Designing a nanobody against a Bacteroidota lipoprotein

The target is a Bacteroidota lipoprotein, or possibly one domain of it: MNWKLLLLFVSLAAFVSCGGGPKGDAEKLCDCGKEIVKLLNDNAPKADIEAKSDECDKLYDEFKDKYKDDADKKKEFKDALDACSEELEKEFEAAEEKYDVANN

The starting binder is a 125-residue nanobody: QVQLVESGGGSVQAGGSLRLSCAASGTTFTKPAMGWFRQAPGKEREGVAALELRSGDAYYADSVKGRFTVSLDNAKNTVYLQMNSLKPEDTALYYCAARRFPFVVRIDPKSYRYWGQGTQVTVSA

Structure prediction before any mutation:
């Protein structure tokens, strides 16, 4: 492995890891939710939407378990998730309504 | 479309108990959160309890902590609110509500899209 590439990866990983703590994990969940919204807006098959939803649910369980014994990080994760999901919730509701109309 | 039907309301004396049921049906792509809400005469609707259906994590308003318990029966697709040590102040129309957004449990009524018709709980002194 190239030492210069390894150092660059470590630097990028460290930066991502700093953003990948409770706040970064919350952003990953919000990004997962955005994928559900995209599938809904694209009128994807129901099975594909359900599969992505299950993936996001498992990721949420993983992150909740990760912070269950650290009250400060648990609060930071929940607060960050609340923050990034505020706009996403509106998009999700609009996309679901459109999807339900088109597929019912 | 999510449909919610509450039952189990009634009249009891203070100190008594009631169990409310909320049967959920309809299509969902995510594991919803479900909540119990109440509206007393002349007051705004307020959150009582909420449950993350996937994890079983429960949240309560301070006024009901230790007295009320929310739970899920997955086999019946039904959420319960066990109400113990009831007080006259608990008198209200009780609503079941659901939200399809998967991650964030909220106790604020404004965050819930699907609502039942309500079941009356009356607690006499």
């Amino acid at each position: 492995m190239n030492w210069k590439l390894l150092l660059l990866f470590v630097s990028l990983a460290a930066f991502v890891s700093c953003g990948g703590g409770p706040k970064g994990d919350a952003e990953k969940l919000c990004d997962c939710g955005k994928e559900i919204v995209k599938l809904l807006n694209d009128n994807a098959p129901k099975a594909d939407i359900e599969a992505k939803s299950d993936e996001c649910d498992k990721l949420y369980d993983e992150f909740k378990d990760k912070y269950k014994d650290d009250a400060d990080k648990k609060k930071e994760f929940k607060d960050a998730l609340d923050a990034c999901s505020e706009e996403l919730e509106k998009e999700f509701e609009a996309a679901e309504e459109k999807y339900d109309v088109a597929n019912n | 479309q999510v449909q919610l039907v509450e039952s189990g309301g009634g009249s009891v004396q203070a100190g008594g108990s009631l169990r409310l049921s909320c049967a959920a049906s309809g299509t969902t792509f995510t594991k919803p959160a479900m909540g119990w809400f109440r509206q007393a005469p002349g007051k705004e609707r307020e959150g009582v309890a909420a449950l993350e259906l996937r994890s079983g994590d429960a949240y309560y308003a301070d006024s009901v902590k230790g007295r009320f318990t929310v739970s899920l029966d997955n086999a019946k697709n039904t959420v319960y609110l066990q109400m113990n040590s009831l007080k006259p102040e608990d008198t209200a129309l009780y609503y079941c509500a659901a939200r399809r957004f998967p991650f964030v449990v909220r106790i604020d009524p404004k965050s819930y899209r699907y609502w039942g018709q309500g079941t009356q709980v009356t607690v006499s002194a």

The site is helical. It combines hydrophobic target residues, including Leu29, Tyr60, Leu81, Leu88 and Phe92, with many acidic side chains and a few lysines. Numbering runs sequentially along each chain, without an antibody scheme. All structures and outcomes here are computed, not measured, and may be mistaken. Each design is compared with the parent sequence, meaning the best so far, and swaps are always in the binder.

1. What does Thr27Ser/Val104Tyr do? Thr27 in CDR1 rests against target Lys46, and Val104 in CDR3 against target Leu81 and Asp82. The pair is predicted to be harmless but no help, so the parent sequence stays. Tyr104 keeps both neighbors and adds a hydrogen bond to Asp82, while Ser27 has no lasting contact. Gain and loss may cancel.

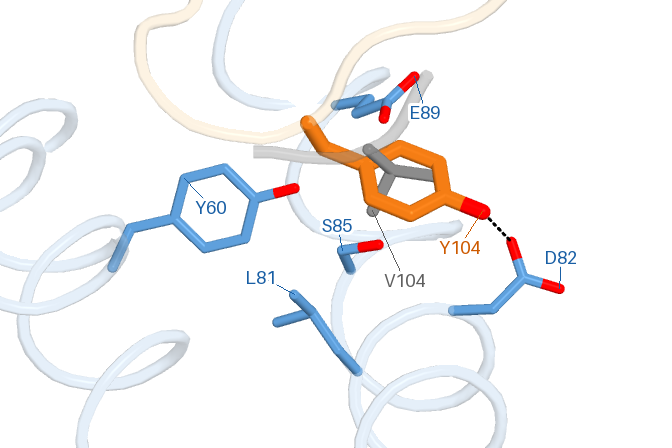
Val104Tyr near target Leu81 and Asp82, with the old side chain gray, the new one orange and target residues blue. Only one of the repeated predictions is pictured each time, with dashes for its possible hydrogen bonds; the text goes by what most predictions agree on, which may be fewer bonds.

2. How does Arg113His/Tyr114Lys fare? In CDR3, Arg113 lies against target Glu97, and Tyr114 grazes target Glu96 and Asp100. The design ranks lower and is dropped. The model cannot place it reliably, so its contacts are unknown and neither swap can be singled out.

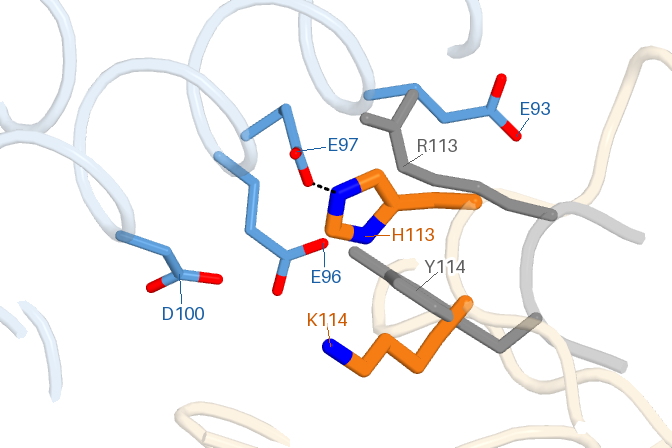
Arg113His/Tyr114Lys with target Glu96, Glu97 and Asp100.

3. What follows from Phe101His/Phe103Tyr in CDR3? Phe101 touches target Ser85, Leu88, Glu89 and Phe92, while Phe103 sits among target Leu29, Gly33, Cys56, Tyr60 and Leu81. By the model, this design is less likely to bind, and it is set aside. No dependable structure emerges, but more polar rings may suit one or both of these largely hydrophobic patches poorly.

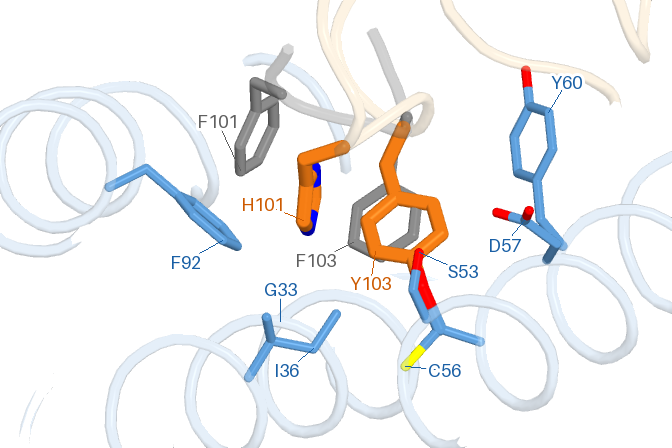
Phe101His/Phe103Tyr with target Gly33, Cys56, Tyr60 and Phe92.

4. What about Arg113Ser, which shortens the side chain lying against target Glu97? The calculation disfavors it, and the parent sequence stands. The binding geometry is again uncertain. In this sequence, a long, positive side chain may help settle the loop against the acidic surface.

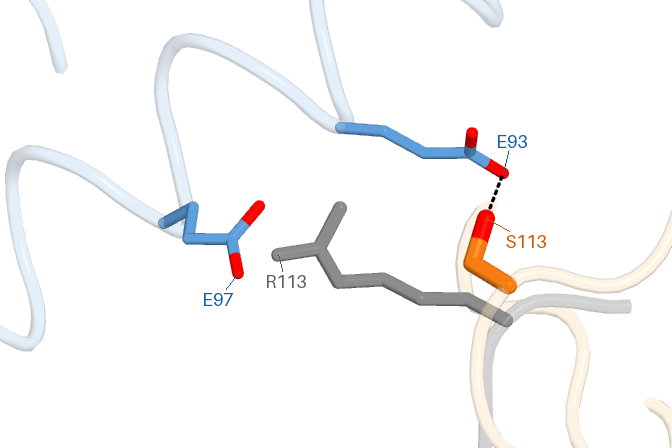
Arg113Ser with target Glu93 and Glu97.

5. What happens with Arg100His, where the CDR3 arginine forms salt bridges with target Glu96 and Asp100? The rank is about the same, and the swap is not kept. His100 touches target Phe92 and hydrogen-bonds to Glu96, which may make up for the lost bridges.

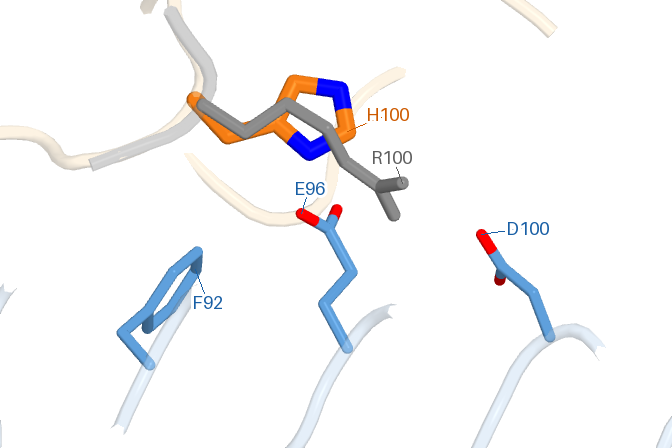
Arg100His with target Phe92, Glu96 and Asp100.

6. How does CDR1 respond to Thr28Val/Thr30Asn? Thr28 only brushes target Glu50, and Thr30 meets target Ser53. Predicted affinity hardly changes, so the parent sequence stays. Val28 has no stable partner, and Asn30 meets target Asp54. Binder Phe29 loses several contacts, perhaps offset by new ones from CDR3.

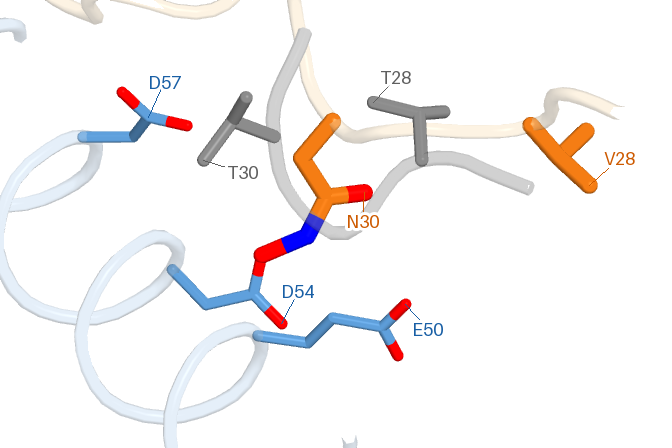
Thr28Val/Thr30Asn with target Glu50, Asp54 and Asp57, the old binder overlaid on the new pose.

7. What is the effect of Tyr59Ile, at a CDR2 residue that hydrogen-bonds to target Lys78? The calculation is indifferent, and the swap is left behind. Ile59 makes no persistent contact, and binder Glu52 lets go of target Tyr60 and Lys64. These contacts seem to contribute little here.

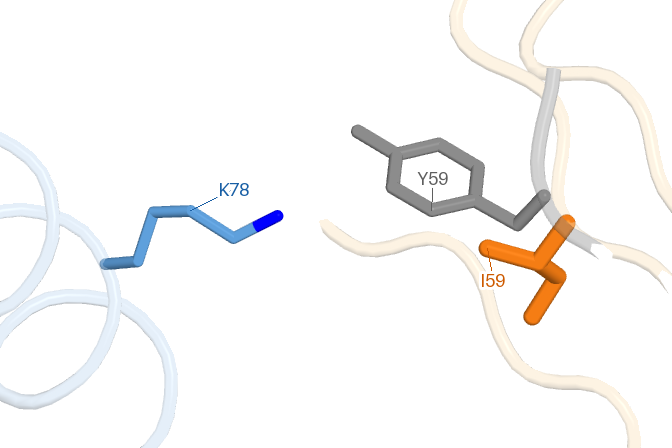
Tyr59Ile with target Lys78.

8. What does Phe103Trp do where phenylalanine contacts target Leu29, Gly33, Cys56, Tyr60 and Leu81? It is expected to enhance affinity, and the design becomes the parent sequence. Trp103 keeps all those neighbors but Leu81 and adds a hydrogen bond to target Asp57. The indole probably suits this pocket by combining a broad hydrophobic face with a well-placed NH donor. Tyrosine also has a donor, but design 3 does not test it alone.

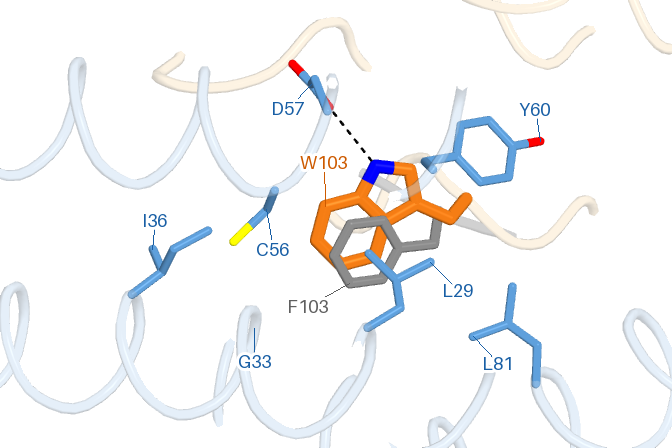
Phe103Trp with target Leu29, Gly33, Cys56, Asp57 and Tyr60.

9. How does Arg100His fare with binder Trp103 in place? Arg100 now leans on target Phe92 and forms a salt bridge with target Glu96. The swap is predicted to be harmful and is not kept. His100 hydrogen-bonds to Glu96 and, through its backbone, to target Glu89. Lost charge may matter, though the contacts do not explain why the same swap is neutral in design 5.

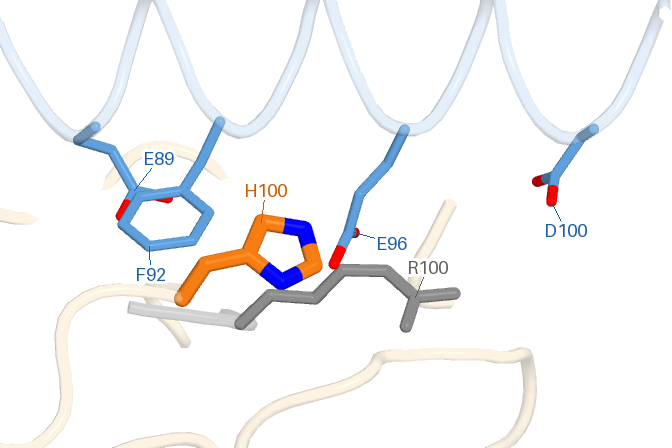
Arg100His with target Glu89, Phe92 and Glu96.

10. What comes of combining Arg100His/Arg113Ser? Arg100 pairs with target Glu96, while Arg113 touches target Glu93 and pairs with Glu97. The design ranks higher, and both swaps are carried forward. His100 lies along target Glu89, Phe92, Glu93 and Glu96, and Ser113 hydrogen-bonds to Glu89 while touching Glu93. Only Arg113Ser separates this from design 9, so serine helps in this setting despite its cost in design 4. Perhaps a short side chain lets the loop settle closer once the other swaps are present.

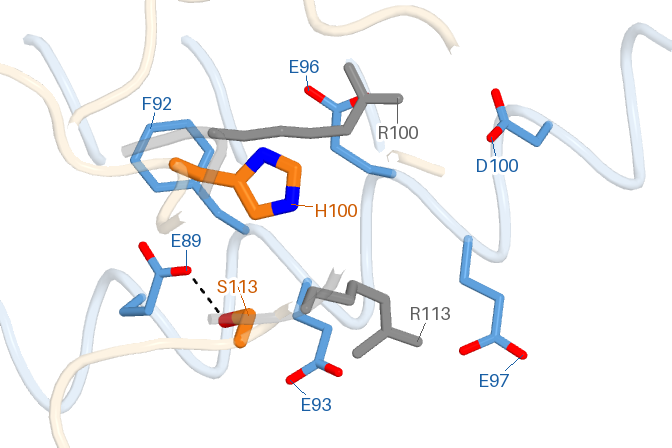
Arg100His/Arg113Ser with target Glu89, Phe92, Glu93, Glu96 and Glu97.

11. What about Ser113Lys, replacing the serine that contacts target Glu89 and Glu93? It is expected to reduce affinity, so serine stays. Lys113 still touches Glu93, but loses the hydrogen bond to Glu89 and forms no salt bridge. With binder His100 present, that bond appears more useful than added charge.

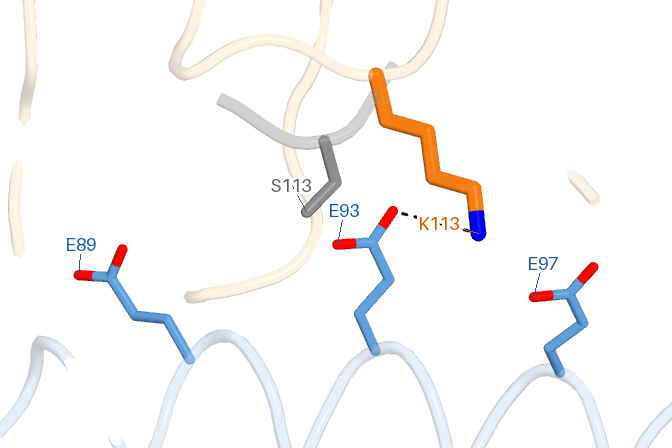
Ser113Lys with target Glu89, Glu93 and Glu97.

12. How does Ser111Arg fare, at a CDR3 serine that hydrogen-bonds to target Glu86? The calculation favors it, and it joins the parent sequence. Arg111 forms salt bridges with target Asp82 and Glu86. The likely advantage is a positive charge on a side chain long enough to reach both acids.

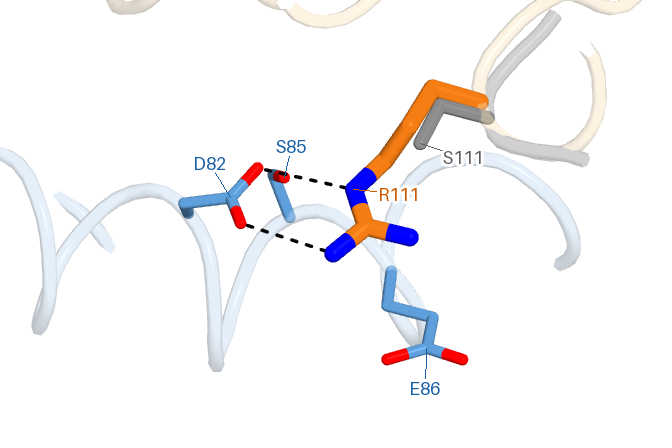
Ser111Arg with target Asp82, Ser85 and Glu86.

13. What does Arg54His/Asp57Glu do in CDR2? Binder Arg54 forms salt bridges with target Asp57 and Asp61, and the binder's own Asp57 pairs with target Lys64. The swaps are predicted to be helpful together and are kept. His54 fits against target Asp57, Tyr60 and Asp61, hydrogen-bonding to Asp61, while Glu57 pairs with target Lys74 and Lys78. The ring's packing, the longer acid's reach or both could be responsible.

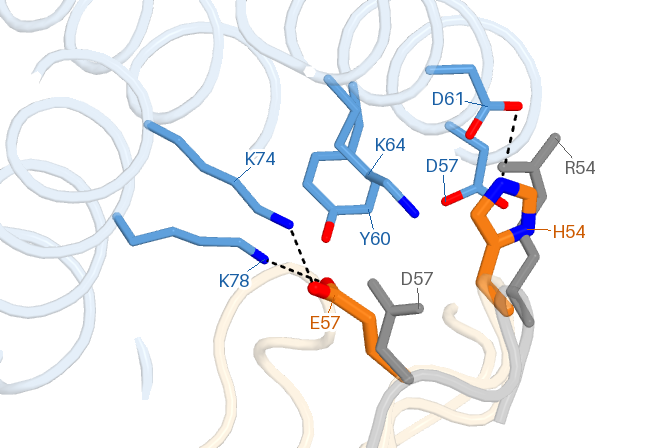
Arg54His/Asp57Glu with target Asp57, Tyr60, Asp61, Lys74 and Lys78.

14. What is the effect of Phe101Leu? The ring now sits against target Leu81, Cys84, Ser85 and Leu88. The design ranks far lower, and phenylalanine stays. Leu101 keeps a backbone hydrogen bond to target Glu89 but trades Leu81 and Cys84 for packing against Glu89 and Phe92. The smaller side chain probably cannot fill the space the ring occupies.

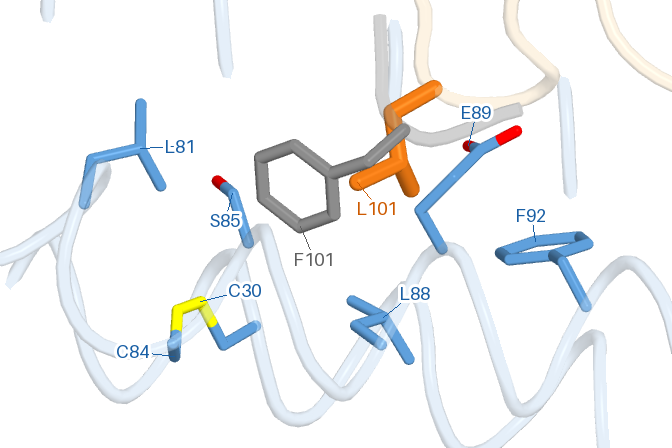
Phe101Leu with target Leu81, Cys84, Leu88 and Phe92.

15. What happens with Ser55Asp/Phe101Leu? Ser55 in CDR2 skims target Tyr60 and Lys64, and Phe101 occupies the patch around target Cys84. The model finds this design less likely to bind, and it is dropped. Leu101 shifts as before, while Asp55 forms a salt bridge with Lys64 but lies near the like charge of target Asp61. The setback is smaller than with Phe101Leu alone, so the bridge may partly compensate.

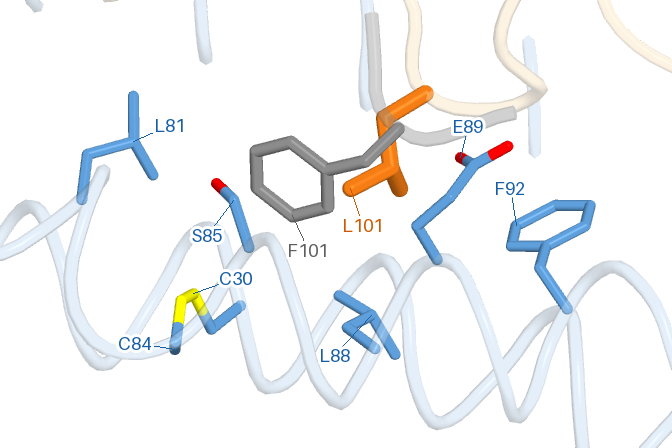
The Phe101Leu swap of this pair, with target Leu81, Cys84, Leu88 and Phe92.

16. What follows from Arg99Ala? This CDR3 arginine hydrogen-bonds to target Ser85 and lies against target Glu89. The swap is strongly disfavored by the calculation and is not kept. Ala99 scarcely reaches Glu89, and binder Phe101 loses contact with target Cys84. The arginine may both grip the helix and brace the loop.

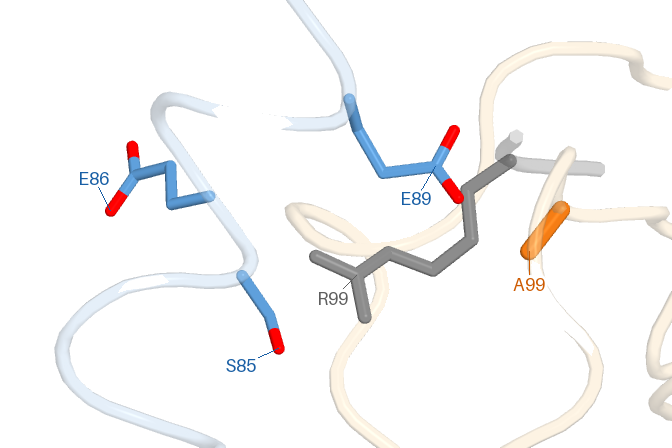
Arg99Ala with target Ser85, Glu86 and Glu89.

17. What does Met34Ile do, at a CDR1 position with no regular target contact? It is expected to reduce affinity greatly, so methionine stays. Ile34 has no such contact either, leaving the result unexplained by the interface. This position usually faces a nanobody's core, where a branched side chain might disturb the support for the loops.

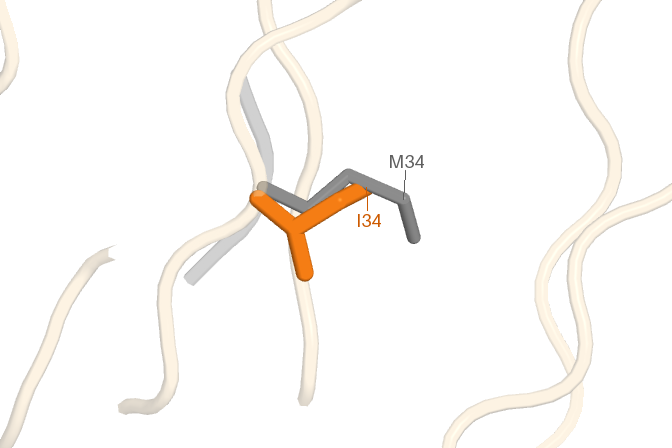
Met34Ile, with no target residue near enough to draw.

The best overall is design 13, which carries Arg54His/Asp57Glu/Arg100His/Phe103Trp/Ser111Arg/Arg113Ser. It ranks far higher than the start, and its interface is predicted with confidence.

Its sequence is: QVQLVESGGGSVQAGGSLRLSCAASGTTFTKPAMGWFRQAPGKEREGVAALELHSGEAYYADSVKGRFTVSLDNAKNTVYLQMNSLKPEDTALYYCAARHFPWVVRIDPKRYSYWGQGTQVTVSA

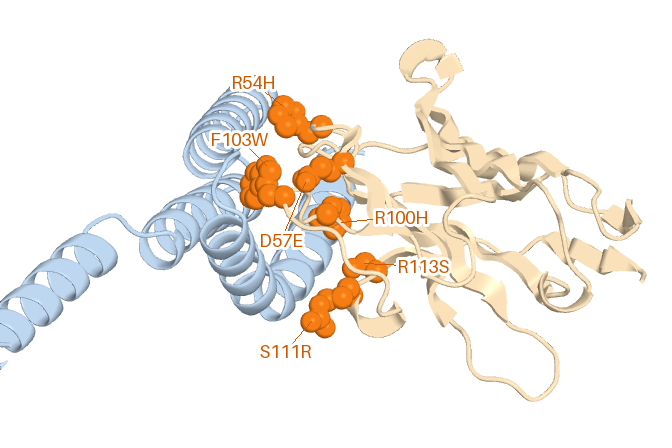
The final complex, with the target pale blue, the binder pale orange and side chains that differ from the start as orange spheres.

For this target, the predictions favor a CDR3 with large aromatic anchors: Phe101 against target Leu81, Cys84 and Leu88, and Trp103 among target Leu29, Gly33, Cys56 and Tyr60. Around them they favor binder Arg99 at target Ser85 and Glu89, Arg111 within reach of target Asp82, and His100 together with a small, polar Ser113 near Glu89. In CDR2, the preferred pair is His54 by target Asp61 and an acidic Glu57 by target Lys74 and Lys78. Binder Phe29 covers target Leu40, Ile49 and Tyr99, though no swap tests it.

The predictions argue against leucine at binder position 101, the more polar pair His101 and Tyr103, trimming Arg99 to alanine and replacing Met34 with isoleucine. Acidic as the site is, they reward positive charge only in particular places, and positions 100 and 113 are best judged together.